# Antibody mutations at the surface of a cupin barrel

The surface this antibody Fv covers is a stretch of β-strands and neighbouring loops on a Cupin 2 conserved barrel domain protein from Gordonia. All structures and binding effects described here are predicted by computation, not measured.

Target sequence: MDSTSLPALVDELLSTAHSARSGRAAHTLHGNSHNKLRQTVIALTAGSVLAEHQGPGEATLHVLRGHVTLTAGDQSAVGIDGDVLSVPLERHELSAQHDSAVLLTVVKDGW

Starting antibody: VH: EVQLVQSGAEVKKPGASVKVSCKASGYTFTDYIMHWVRQAPGQGLEWIGGIDPERGKPKYRQKFQGRVTMTADTSTSTVYMELSSLRSEDTAVYYCARQDFFLEGLSTYDAIAVWGQGTLVTVSS VL: DVQVTQSPSSLSASVGDRVTITCRSSQSIDYYDGSSSLSWYLHKPGKAPQLLIYETSYLFSGVPDRFSGSGSGTDFTLTISSLQPEDFATYYCMQEVRHRYTFGQGTKVEIK

Backbone model:
């Protein structure tokens, strides 16, 4: 039984993101190749954009810190500290208006 | 450093069984699916099956169902593959390989990425 | 199960050549979002296989950018933009659907 301080992890990841050319850093908090539930903390420096697509699984973003915008086509949603966003199946992007961190939770086909 | 170290070469007669081991180190053993893949002489790579070492839950290619048993020993961080009723066409190099996962944007993907050194199993009269 | 066929079975090429290998599955392996679990491996005699590309087009860590992957549906391509001496090997595609794994039969790339 383990615990992780999310505020401490976010501080560390934001520091790493500022040193990275991409302006991003991530750490898998829970779930590895065999798990259905997978959780990853992603830090983005202000102005960073993360574009991607989703597989058939379900996903949410919990905003741990900052201000992000999730955009899919002509729809968007803003997230700030404590907000939870649903990740759409369509192609989408995540942009950070401030230094931000999100907890990504996804469901995969388990073994 | 992640390492997968397999047991040594085996010579067996037709009808016998072989049990190959794969000892993992440098990571949390129970967090990753372990696969077995073989290559017979002059042939391509062939997936045999895989096992979830945390749950002890294997999945096998149908061709091997009934002849293969995969097990995991969490106390020694070791996966085993046992193949029974050996035939000459079972002569091959047998590899264990770890399934890794990757984050690309907001998506996670899986791929078999870390391989053991291989174990030659020879089945001959 | 899904079957996977590579083309060509072998080829001869010179250092500096552009090499293209195709992989065709017997049925579409795309997910709803357009992604496909298709990987490419390099295998040399006496060595373990090496992952090159995962999820159709992502380079595995440490793989040179002369390697690229593309495709969707049933047709997938590995391209080596400028063949190097260390690239002479047998190449395999591998697809995964619902934890079932299938390798193509391989493409041997030989020096001319």
């Amino acid at each position: 039984m383990d615990s992780t301080s999310l505020p401490a992890l976010v501080d560390e990841l934001l520091s790493t993101a500022h040193s990275a050319r991409s302006g991003r850093a991530a750490h898998t908090l829970h779930g590895n190749s065999h798990n259905k539930l997978r959780q990853t903390v992603i830090a983005l420096t202000a102005g960073s954009v993360l574009a991607e697509h989703q597989g058939p699984g379900e996903a949410t973003l919990h905003v741990l810190r900052g201000h992000v915008t999730l955009t899919a086509g002509d729809q968007s949603a803003v997230g700030i500290d404590g907000d939870v966003l649903s990740v759409p199946l369509e192609r989408h992007e995540l942009s950070a208006q401030h230094d931000s961190a999100v907890l990504l939770t996804v469901v995969k086909d388990g073994w | 450093e992640v390492q997968l170290v397999q047991s040594g070469a085996e010579v067996k007669k037709p009808g016998a069984s072989v049990k190959v081991s794969c000892k993992a180190s440098g990571y949390t053993f129970t967090d990753y699916i372990m696969h077995w893949v073989r290559q017979a002489p002059g042939q391509g790579l062939e997936w045999i099956g895989g096992i979830d070492p945390e749950r002890g839950k294997p999945k096998y290619r149908q061709k091997f169902q009934g002849r293969v048993t995969m097990t995991a020993d969490t106390s020694t961080s070791t996966v085993y593959m046992e193949l029974s009723s050996l035939r000459s066409e079972d002569t091959a190099v047998y590899y264990c390989a770890r399934q890794d996962f990757f984050l690309e944007g907001l998506s996670t993907y899986d791929a078999i990425a870390v391989w053991g050194q291989g174990t030659l199993v020879t089945v001959s009269s | 199960d899904v079957q996977v066929t590579q083309s060509p079975s072998s080829l001869s090429a010179s250092v500096g050549d552009r090499v293209t290998i195709t992989c065709r599955s017997s049925q579409s392996i795309d997910y709803y979002d357009g992604s496909s679990s298709l990987s490419w491996y390099l295998h040399k005699p006496g060595k373990a296989p090496q992952l090159l590309i995962y999820e159709t087009s992502y380079l595995f860590s440490g793989v040179p950018d002369r390697f690229s992957g593309s495709g969707s549906g049933t047709d997938f391509t590995l391209t080596i933009s400028s063949l190097q001496p260390e690239d002479f090997a047998t190449y395999y595609c591998m697809q995964e659907v619902r934890h079932r794994y299938t390798f193509g039969q391989g493409t041997k790339v030989e020096i001319k």

Numbering runs sequentially along each chain and follows no antibody scheme. Each trial is compared with the reference, the best design so far.

## The heavy-chain CDR-H3 and CDR-H2 loops

Problem: Heavy-chain G105 lightly brushes target I42 and L50. Would a G105W variant lose grip on the target?

Solution: Yes, its predicted grip loosens, so glycine stays. The variant cannot be placed reliably, leaving its contacts unknown. The loop may need glycine's small size or backbone freedom.

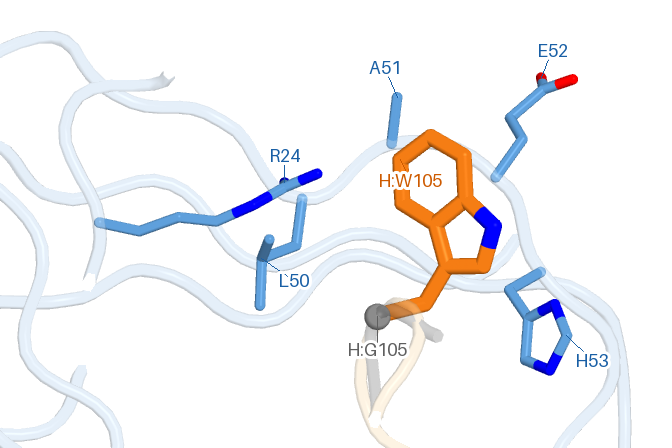
Heavy-chain G105W, with the old residue gray, the new orange, and target R24, L50 and H53 among those in blue. Here and below, any dashes link polar atoms that lie close in one sampled model; the text follows the consensus of the predictions, so the two can differ.

Problem: Heavy-chain T108 makes a backbone hydrogen bond to target K108. If we introduce T108Y, should we expect improvement?

Solution: Yes, improvement is expected, and this becomes the reference. Tyrosine keeps that bond, lies against target R38, L104, V106 and K108, and hydrogen-bonds to T40. Its ring probably covers nonpolar strand surface beyond threonine's reach.

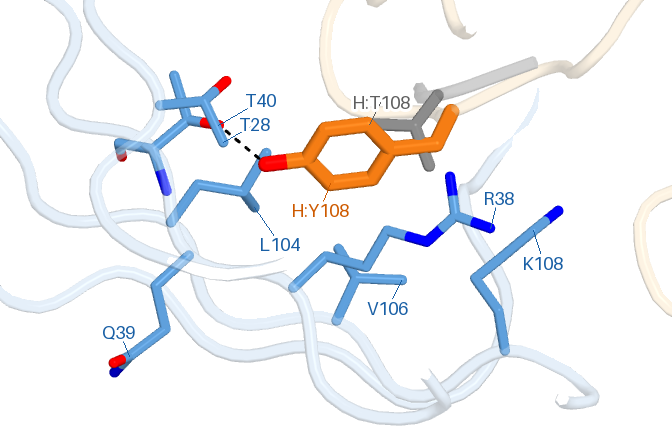
Heavy-chain T108Y with target R38, T40, L104, V106 and K108.

Problem: Heavy-chain K57 rests against target W111 and hydrogen-bonds to it through backbone and side chain. Should I worry about K57I?

Solution: No, predicted binding is about the same, and the reference stands. Isoleucine retains the packing and the backbone bond, suggesting that lysine's amino group adds little.

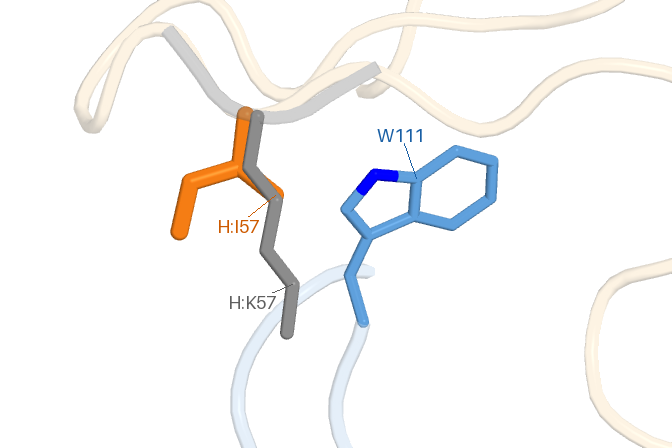
Heavy-chain K57I beside target W111.

Problem: Heavy-chain Y108 contacts target R38, T40, L104, V106 and K108. What does Y108H do to affinity?

Solution: It sharply reduces predicted affinity, so tyrosine stays. Histidine still hydrogen-bonds to target T40 and K108 but stops packing against L104 and K108, while light-chain Y58 leaves target H53. The smaller, more polar ring probably covers this patch less well.

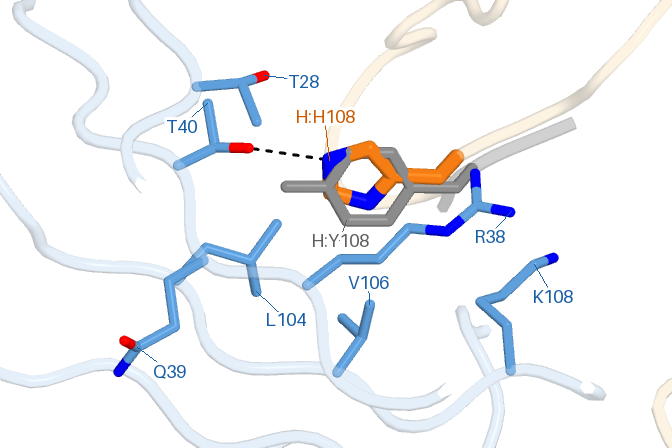
Heavy-chain Y108H with target R38, T40, L104 and V106.

Problem: Heavy-chain D52 hydrogen-bonds to target H34 and touches W111, while heavy-chain L106 nestles among target L61, V87, H92 and L104. Do D52S and L106K together favour binding or disfavour it?

Solution: They are predicted to disfavour it strongly, and neither is kept. No dependable bound structure emerges. Burying lysine's charge among nonpolar residues is a plausible cause, but the two mutations are not separated.

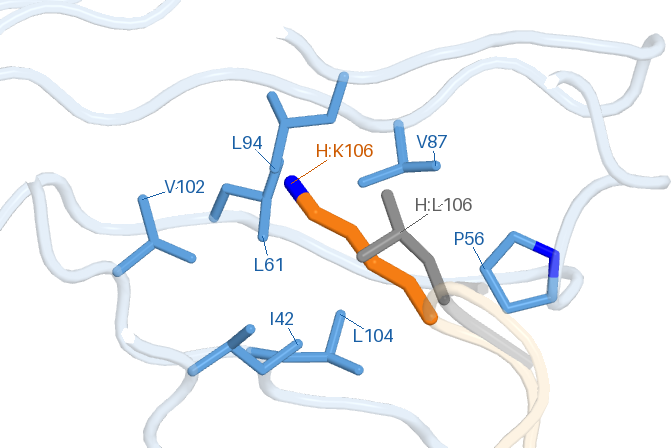
Heavy-chain L106K, laid onto the earlier design's pose, with target L61, V87, L94 and L104.

Problem: Heavy-chain G105 now grazes target I42, L50 and H53. Suppose G105E were present: would this be a poorer binder?

Solution: Yes, a poorer one is predicted, and the reference stands. Glutamate gains a salt bridge to target R24, a hydrogen bond to the A51 backbone, and packing against L50 and H53. However, heavy-chain S107 loses its bond to target Q54, and light-chain Y58 leaves target H53. As with tryptophan, replacing glycine may distort the loop.

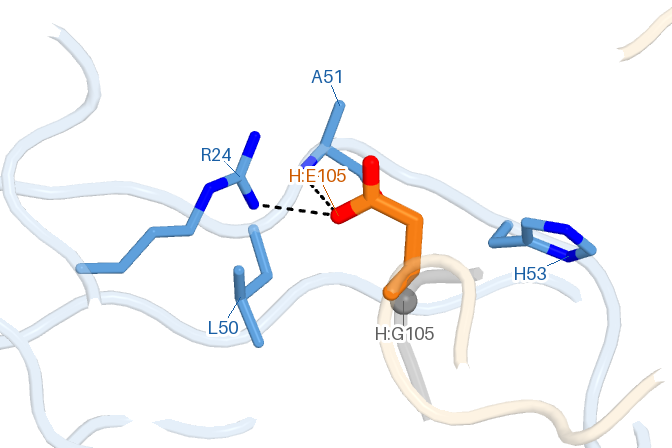
Heavy-chain G105E with target R24, L50, A51 and H53.

## Around the target's N32–H34 loop

Problem: Heavy-chain F101 leans on target N32. If the F101M variant were made, would it lose grip?

Solution: No, its modelled grip tightens, and F101M joins T108Y in the reference. Methionine touches target S33 and R38 as well as N32. Its flexible side chain may follow this uneven surface better than a rigid ring.

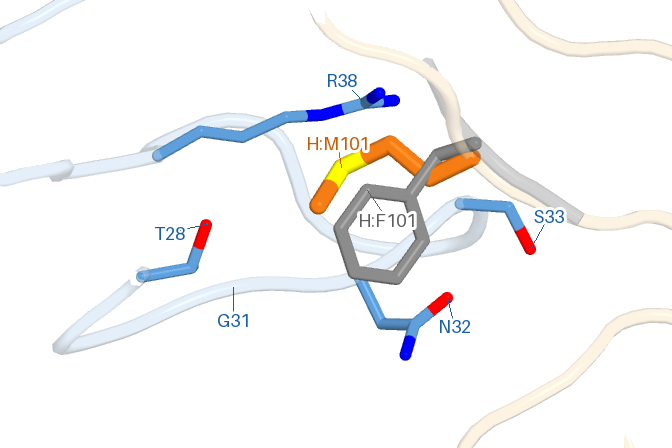
Heavy-chain F101M with target N32, S33 and R38.

Problem: Heavy-chain D110 touches target S33 and forms a salt bridge with R38. Should we expect D110T to improve the binder?

Solution: No, expect no meaningful change, so aspartate stays. Threonine keeps the contact with target S33 but lacks the salt bridge, and nearby hydrogen bonds rearrange. The bridge may barely repay the cost of taking its charges out of water.

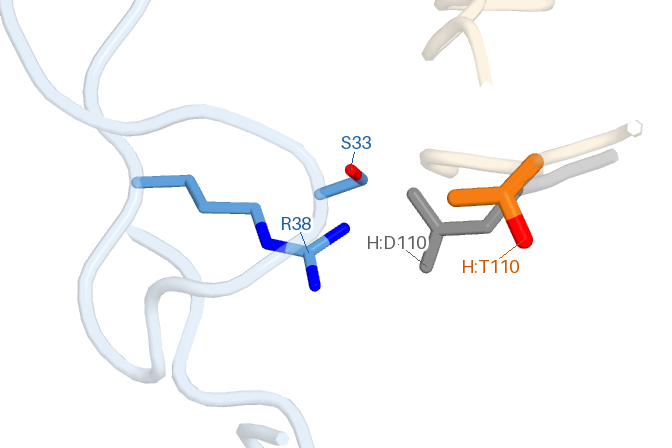
Heavy-chain D110T with target S33 and R38.

Problem: Heavy-chain Y32 packs against and hydrogen-bonds to target N32, while heavy-chain D110 contacts target S33 and R38. Should I worry about combining Y32R and D110Y?

Solution: Yes, binding is predicted to worsen greatly, and both are dropped. Arginine only skims target S33, and the new tyrosine replaces the salt bridge to target R38 with a hydrogen bond. Heavy-chain Q99 and Y108 also lose hydrogen bonding. Either the lost hold on target N32 or crowding near R38 could be responsible.

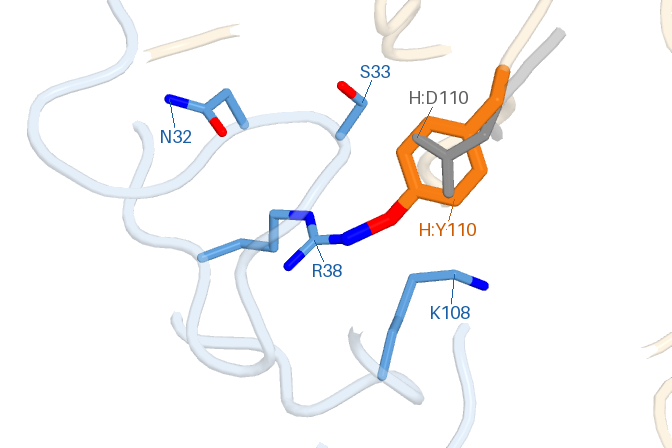
Heavy-chain D110Y with target N32, S33, R38 and K108.

Problem: Heavy-chain D52 sits against target H34 and W111, hydrogen-bonding to the former, while light-chain G34 has no consistent target contact. What do heavy-chain D52L and light-chain G34P do to affinity?

Solution: Together they raise predicted affinity, and both enter the reference. Leucine still packs against target H34 and W111, although heavy-chain positions 52 and 54 stop hydrogen-bonding to that histidine. Proline just reaches target K108. Leucine may suit the aromatic rings and proline may stiffen CDR-L1, but neither can be credited alone.

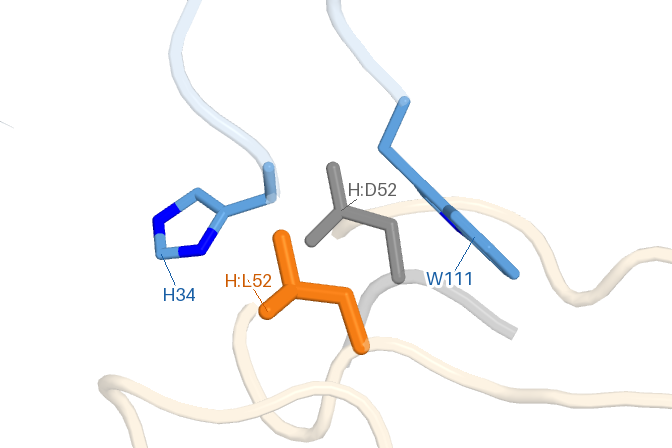
Heavy-chain D52L with target H34 and W111.

## CDR-H3 along the barrel strands

Problem: Heavy-chain Y108 covers target R38, L104 and V106 and hydrogen-bonds to T40 and K108, while heavy-chain Y109 grazes target E52. Do Y108M and Y109H together favour binding or disfavour it?

Solution: They strongly disfavour it in the model, so both tyrosines stay. Histidine picks up target Q54, but methionine loses target L104 and the bonds to T40. Those losses are a plausible cause, though the effects cannot be separated.

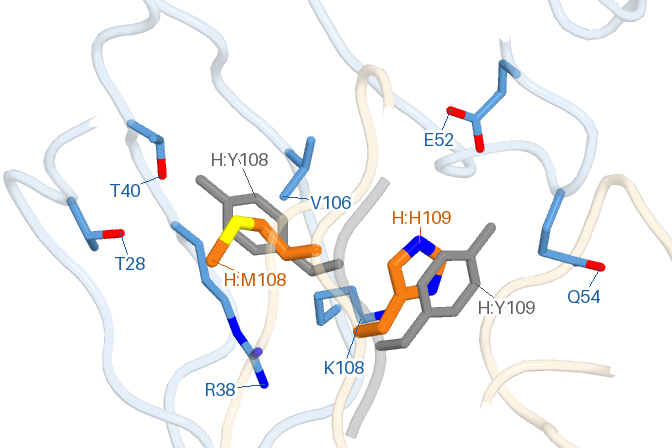
Heavy-chain Y108M and Y109H with target R38, T40, E52, Q54 and V106.

Problem: Heavy-chain E104 makes only glancing contact with target E52. Suppose E104R were present: would the binder be poorer?

Solution: No, it is predicted to be about as good, and the reference stands. Arginine merely brushes target H53. With so little contact either way, charge here probably matters little.

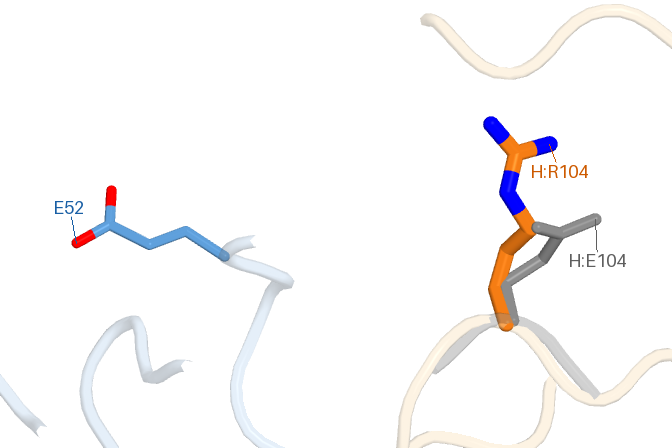
Heavy-chain E104R near target E52.

Problem: Heavy-chain Y108 still engages target R38, T40, L104, V106 and K108. Would Y108T, a return to the starting residue, loosen the grip?

Solution: Yes, the computed grip loosens greatly, and tyrosine is retained. Threonine hydrogen-bonds to target R38 and keeps the backbone bond to K108, but the ring's packing and the T40 bonds disappear. The other retained mutations apparently cannot compensate.

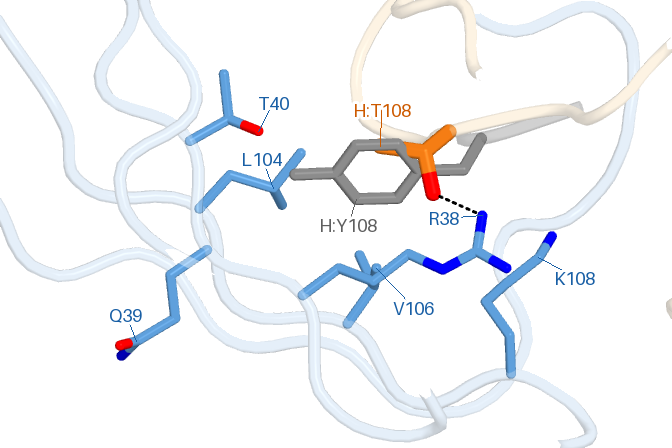
Heavy-chain Y108T with target R38, T40, L104, V106 and K108.

Problem: Heavy-chain L106 lies against target L61 and L104. If we introduce L106M, should we expect improvement?

Solution: No, expect little change, so leucine stays. Methionine keeps both contacts and adds target L94, while heavy-chain D110 loses its salt bridge. This nonpolar patch seems to accept either side chain.

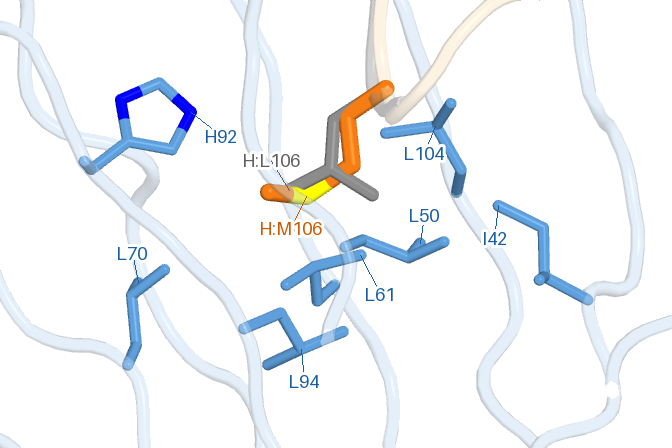
Heavy-chain L106M with target L61, L94 and L104.

## The whole interface

The best design carries heavy-chain D52L, F101M and T108Y with light-chain G34P. It is predicted to bind far better than the start, with a confidently modelled interface.

Final antibody: VH: EVQLVQSGAEVKKPGASVKVSCKASGYTFTDYIMHWVRQAPGQGLEWIGGILPERGKPKYRQKFQGRVTMTADTSTSTVYMELSSLRSEDTAVYYCARQDMFLEGLSYYDAIAVWGQGTLVTVSS VL: DVQVTQSPSSLSASVGDRVTITCRSSQSIDYYDPSSSLSWYLHKPGKAPQLLIYETSYLFSGVPDRFSGSGSGTDFTLTISSLQPEDFATYYCMQEVRHRYTFGQGTKVEIK

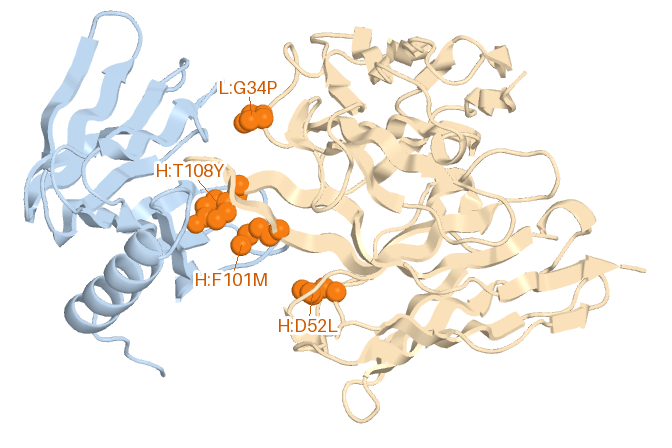
The final complex, with the target pale blue, the binder pale orange, and side chains that differ from the start as orange spheres.

The predictions favour an interface built around CDR-H3. The clearest preference is tyrosine at heavy-chain 108, which both covers the strands and hydrogen-bonds to target T40. In the same loop they favour methionine at 101, glycine at 105, and leucine or methionine at 106. Heavy-chain L52, against target H34 and W111, is favoured in combination with light-chain P34.

Charge appears less important, since heavy-chain 57, 104 and 110 each tolerate the single mutation tried. The predictions argue against smaller side chains at heavy-chain 108 and against replacing heavy-chain G105, even when new polar contacts appear. Lysine at heavy-chain 106 and the heavy-chain R32 and Y110 combination also look worth avoiding, although that evidence comes only from paired mutations.